Mutating a minibinder against an ESX-1 secretion-associated protein

The starting design was an 85-residue minibinder, modelled with its second and third helices lying against a helical face of an ESX-1 secretion-associated protein from Pseudonocardiaceae. All structures and binding effects described here were computed, not measured.

Target sequence, possibly one domain of the protein: MESDPHVGLARIADVTPRTSAELVSALTRLARMADEWSDVVRGLQEPTRRLVGSAAAASVSMAARRAEEAFLELEMTLGDAQAARRSLPLATPKGEDRRPVV

Starting binder: PSLSELIEEFSDYLNPRFKKVLRKLARFIRDGEESPSSDPEEERENKERLRRILERFMAFIPNQDIDERVAERLREFFRRELEAL

This is the structural model for those sequences.
């Protein structure tokens, strides 16, 4: 394991989020990592087909698809978490009775 | 128009992060269409999973602080995709 920009995954695993802000931060980092992972894996599909063979490339494609799906699910979960945070109208001094809850 | 075409049409009105999300969704949709499972039960599950993702994306759009015309075009696309499933 080399030192790289994904060191944050280990830190997310060490600390359970206690607030919605901490959860949003963790989900944002996980989604970013899934996005990067999916790009890397997808980029290996054609080299694998060329250098190893079609069966190996199909496995790489499946891995990429699962990583892409994980990214989409994390992004949607992040959206849900952000909407739940916005249902707490404590962020402004204005009256919040006319502000829609998201 | 395809989701990829909508992304290109409104590229200047979409923040980079949301644009990447939409591009990944477009690829996910396209890959499922080009490589359907030969197992009917697995294909049905794949379509149900896609339906869930599309329905959640329609709820996801309002959270993105984007131009309402763009949001409406995206909702129209997702609505049509859901009806086609």
């Amino acid at each position: 394991m080399e030192s790289d920009p994904h060191v944050g995954l280990a830190r997310i695993a060490d600390v359970t989020p206690r607030t919605s802000a901490e959860l949003v931060s963790a989900l944002t980092r996980l989604a970013r990592m899934a996005d990067e992972w999916s790009d890397v894996v997808r980029g290996l599909q054609e080299p694998t087909r060329r250098l190893v063979g079609s069966a190996a490339a199909a496995s790489v494609s499946m891995a990429a698809r699962r990583a892409e799906e994980a990214f989409l699910e994390l992004e949607m979960t992040l959206g849900d978490a952000q909407a739940a945070r916005r249902s707490l109208p404590l962020a402004t001094p204005k009256g919040e009775d006319r502000r829609p809850v998201v | 128009p395809s989701l990829s075409e909508l992304i290109e049409e409104f590229s200047d009105y979409l923040n980079p992060r949301f644009k990447k999300v939409l591009r990944k969704l477009a690829r996910f949709i396209r890959d499922g269409e080009e490589s359907p499972s030969s197992d009917p039960e697995e294909e049905r599950e794949n379509k149900e999973r896609l339906r869930r993702i599309l329905e959640r994306f329609m709820a996801f759009i309002p959270n993105q602080d984007i131009d309402e015309r763009v949001a409406e075009r995206l909702r129209e696309f997702f609505r049509r995709e859901l009806e086609a499933l």

The binder's V21, L25, F28, I53, F57 and F60 covered a patch built around the target's F71, L72 and M76. Around it, the binder's R17, K20, K24, R27, R52 and R56 formed salt bridges with acidic target residues, while binder D31 paired with target R42.

The first round made K20H/V21I in helix 2, where K20 had formed a salt bridge with target D35 and V21 had rested against target F71 and E75. Together, the mutations were predicted to stabilize the complex, and both were kept. H20 hydrogen-bonded to D35, and I21 lay against E75. The larger isoleucine may have fitted better, but neither mutation was tested alone, so neither can take the credit.

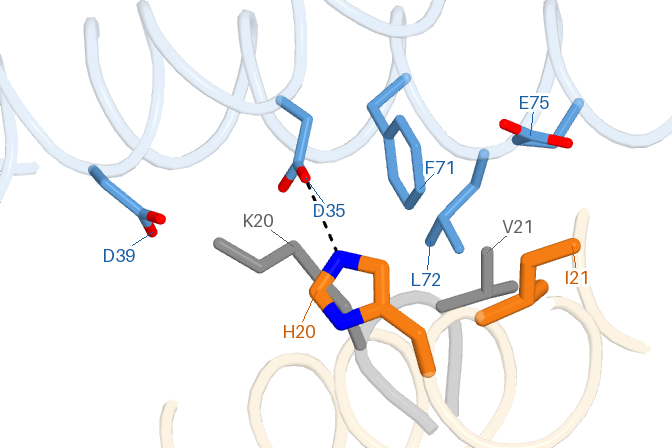
K20H/V21I near target D35, F71 and E75, with old side chains in gray, new ones in orange and target residues in blue. Only one of the repeated predictions is pictured each time, with dashes for its possible hydrogen bonds; a bond that most other predictions lack is treated as absent in the text.

Next came I53V in helix 3, shortening a side chain that now touched target L72. Predicted stability hardly moved, and isoleucine stayed. Valine only grazed L72 and its neighbors, suggesting that isoleucine's extra carbon had contributed little.

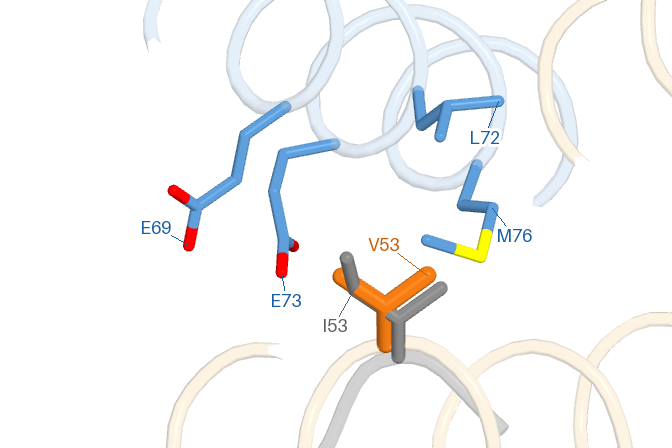
I53V beside target E69, L72, E73 and M76.

E42P replaced a helix 3 glutamate that leaned on target M62. The complex was predicted to be about as stable as before, so the mutation was not adopted. Proline made no lasting target contact, which implies that the M62 contact was dispensable.

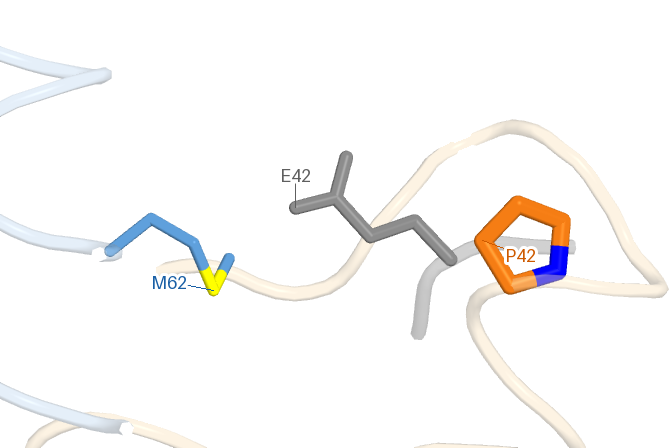
E42P near target M62.

In round four, R49K changed a helix 3 arginine that lay against target E69 and close to the like charge of target R66. The prediction was essentially unchanged, and arginine remained. Lysine left R66 and formed a salt bridge with E69, a tidier charge arrangement whose benefit may have been offset by lost packing.

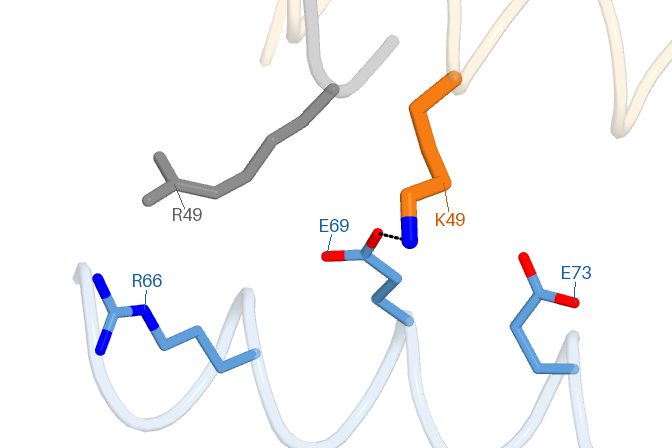
R49K with target R66, E69 and E73.

Round five combined H20S/G32E in helix 2. H20 had been hydrogen-bonding to target D35, while G32 scarcely reached target R65. The pair was predicted to destabilize the complex and was dropped. E32 gained salt bridges to target R65 and R66, but S20 lost hold of the target and binder F28 lost its contacts with R65. Those losses may have outweighed the gains, though the two mutations cannot be judged separately.

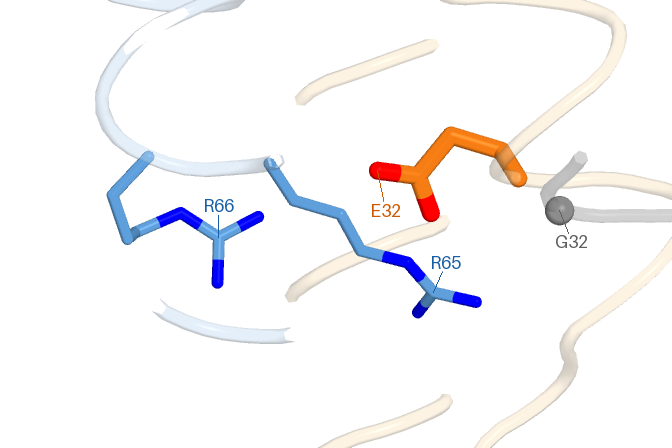
G32E beside target R65 and R66.

I21R then put a positive charge where isoleucine had rested against target E75. It was predicted to destabilize the complex severely and was discarded. Arginine did form a salt bridge with E75, so the contacts alone explain little. Perhaps a long, charged side chain was costly to bury so near the target's hydrophobic patch.

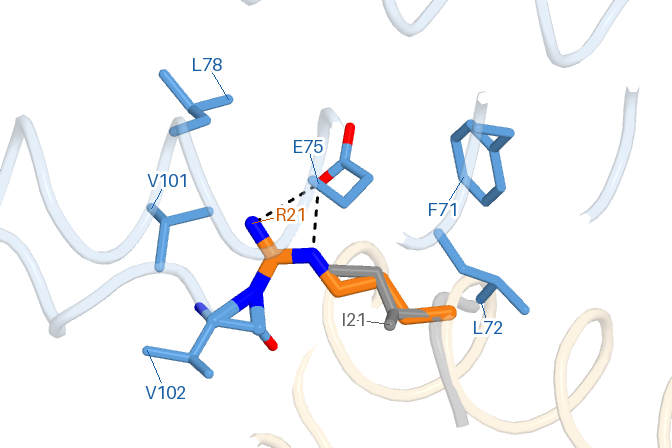
I21R among target F71, L72, E75 and L78.

Round seven tried I53L, again at the isoleucine touching target L72. This mutation was predicted to stabilize the complex and joined K20H/V21I in the best design so far. Leucine touched the same target residue, so the contacts offer no clear reason. Unlike isoleucine and valine, it does not branch next to the backbone, which may have suited both the helix and the available space.

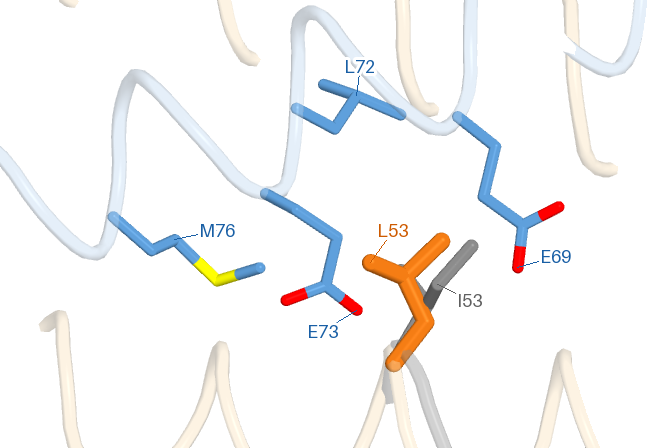
I53L beside target E69, L72, E73 and M76.

K24R changed a helix 2 lysine that bridged to target D35 and D39, hydrogen-bonded to target S38 and lay against target F71. The substitution was predicted to stabilize the complex and was carried forward. R24 kept D35 and F71, gave up D39 and S38, and reached target E68. Binder R27 also gained a salt bridge to E68, while binder H20 let go of D35. Arginine's broad charged group probably spanned the acidic residues of the two target helices better than lysine could.

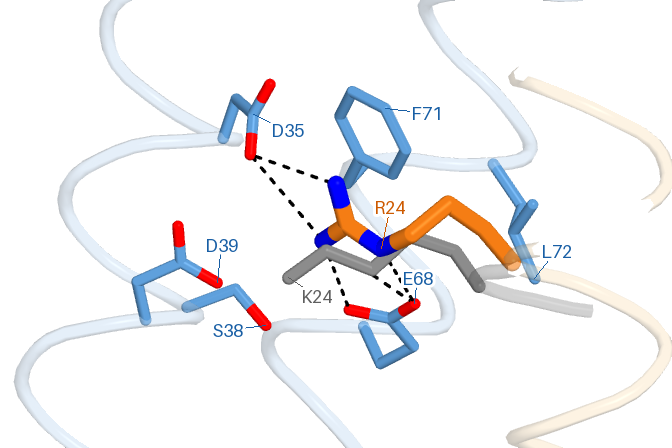
R24 replacing K24 among target D35, S38, D39, E68 and F71.

Round nine made E68G at the binder's own E68, in helix 4, which had no consistent contact with the target. Predicted stability stayed level, and the mutation was set aside. Glycine made no contact either, as would fit a position outside the interface.

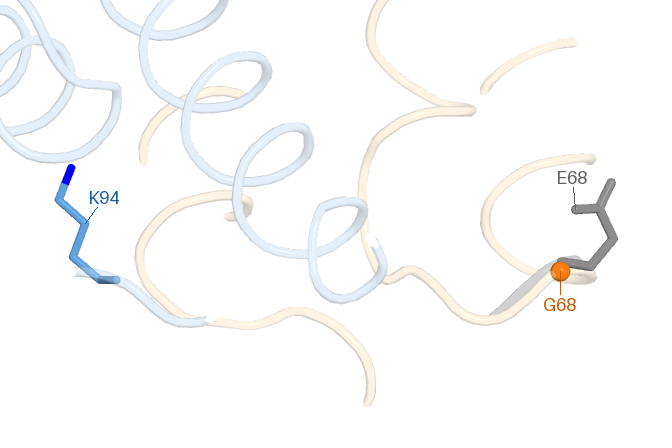
Binder E68G with target K94.

L25P replaced a helix 2 leucine that sat against target L72. A large destabilization was predicted, and leucine was retained. The binder could no longer be placed reliably on the target, so no new contacts could be read. Proline lacks the backbone NH that a helix needs, and it likely distorted helix 2 as well as removing a hydrophobic contact.

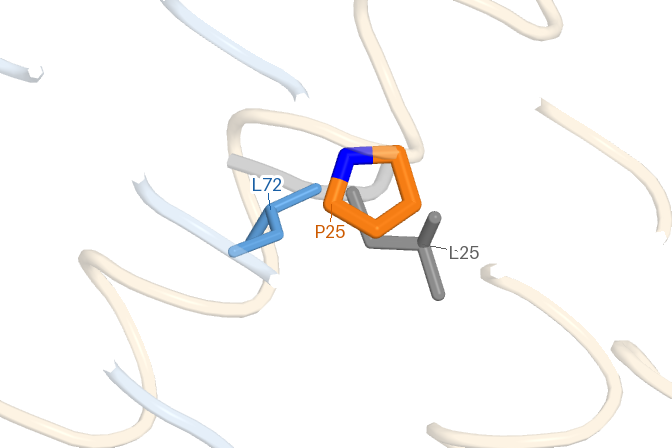
L25P with target L72.

With N46D, a helix 3 asparagine that hydrogen-bonded to target R66 became acidic. This made no appreciable difference to predicted stability and was not kept. D46 formed salt bridges with target R65 and R66, but such pairs compete with water and may have been worth no more than the original hydrogen bond.

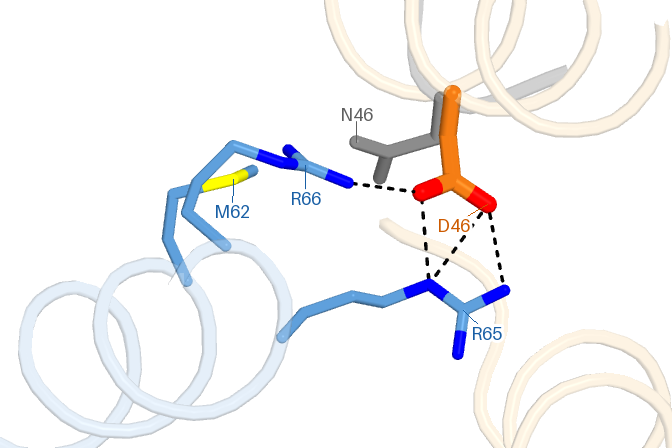
N46D near target M62, R65 and R66.

Round twelve tested S38L at a binder loop serine with no regular target contact. The complex was predicted to be neither more nor less stable, so serine stayed. Leucine also found no partner, presumably because the target was out of reach.

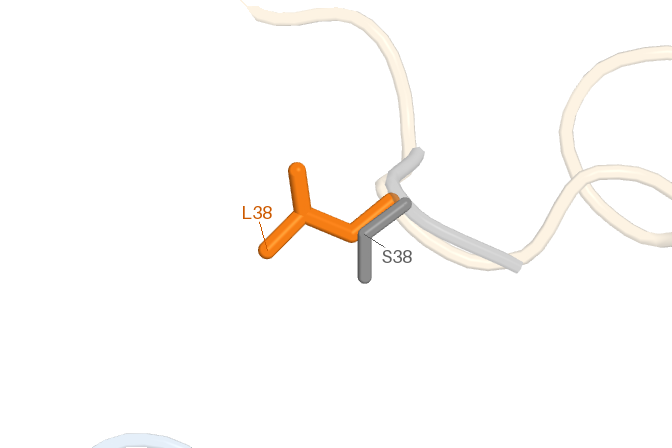
S38L on the binder, with no target residue close enough to draw.

R17K altered a helix 2 arginine that touched target L78 and held target E75 through both a salt bridge and a hydrogen bond to its backbone. Predicted stability was much the same, and the best design so far stood. Lysine merely brushed target E75, L78 and Q82, suggesting that arginine's specific bonds were not essential at this edge of the site.

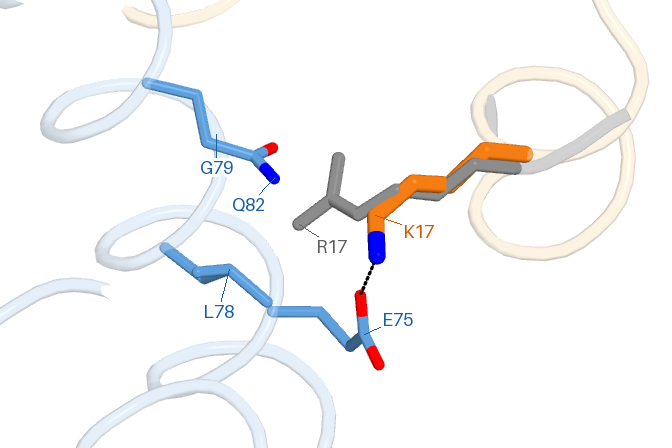
R17K near target E75, L78 and Q82.

E42D shortened the binder glutamate resting on target M62. It too was predicted to leave stability about unchanged and was passed over. Aspartate kept the M62 contact, and taken with the proline result, this pointed to a tolerant position.

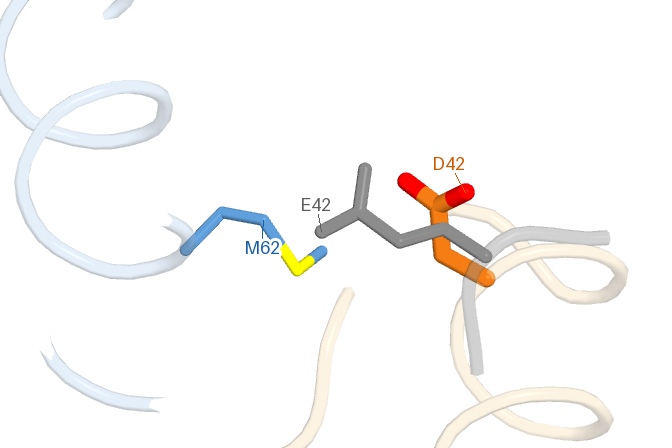
E42D near target M62.

R24D reversed the charge of the arginine that bridged target D35 and E68 and lay against target F71. The reversal was predicted to destabilize the complex and was rejected. The binder adopted a different pose, with D24 against target M76 and beside the like charge of target E73. Repulsion from the acidic pocket that had accepted lysine and arginine probably drove the move.

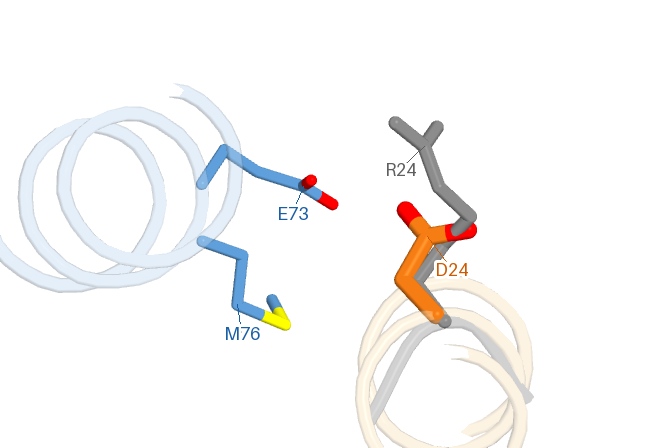
R24D with target E73 and M76, the old binder overlaid on the new pose.

D31N removed the charge from a helix 2 aspartate paired with target R42. Asparagine was predicted to destabilize the complex, so aspartate stayed. N31 hardly reached R42, and other contacts went too: binder R27 with R42, binder F28 with target R65, and the salt bridge from binder R56 to target E73. Since the two side chains are similar in size, the charge was probably what mattered.

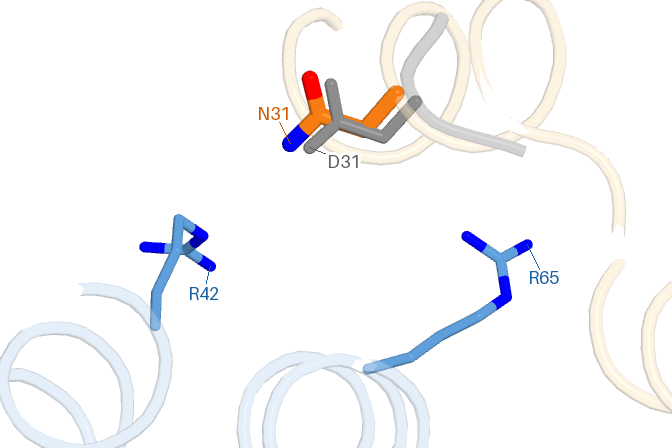
D31N near target R42 and R65.

The best design overall carried K20H/V21I/K24R/I53L. It was predicted to form a far more stable complex than the starting design, with a confidently modelled interface.

Final binder: PSLSELIEEFSDYLNPRFKHILRRLARFIRDGEESPSSDPEEERENKERLRRLLERFMAFIPNQDIDERVAERLREFFRRELEAL

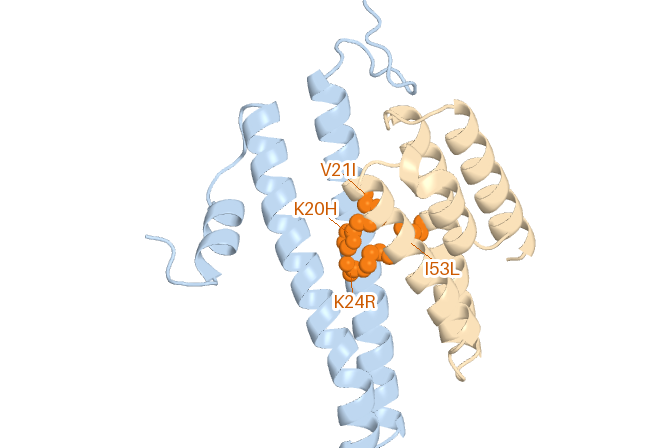
The final complex, with the target in pale blue, the binder in pale orange and side chains that differ from the start as orange spheres.

For this target, the predictions favor a hydrophobic center with well-placed charges around it. On the binder, that means leucine at 25 and 53 against target L72, and a nonpolar residue such as isoleucine at 21. Binder F28, F57 and F60 completed the cover over target L72 and M76, although they were never varied. Position 24 favors a positive charge, preferably arginine, between target D35 and E68, and position 31 favors aspartate opposite target R42. Binder R27 and R56 supplied further salt bridges, also untested.

The predictions were indifferent to the substitutions tried at binder positions 17, 38, 42, 46, 49 and 68. They argue against proline at 25, arginine at 21, an acid at 24, a neutral amide at 31 and the H20S/G32E pair. They also caution against judging a mutation by its new salt bridges, which appeared in stabilized, unchanged and destabilized models alike.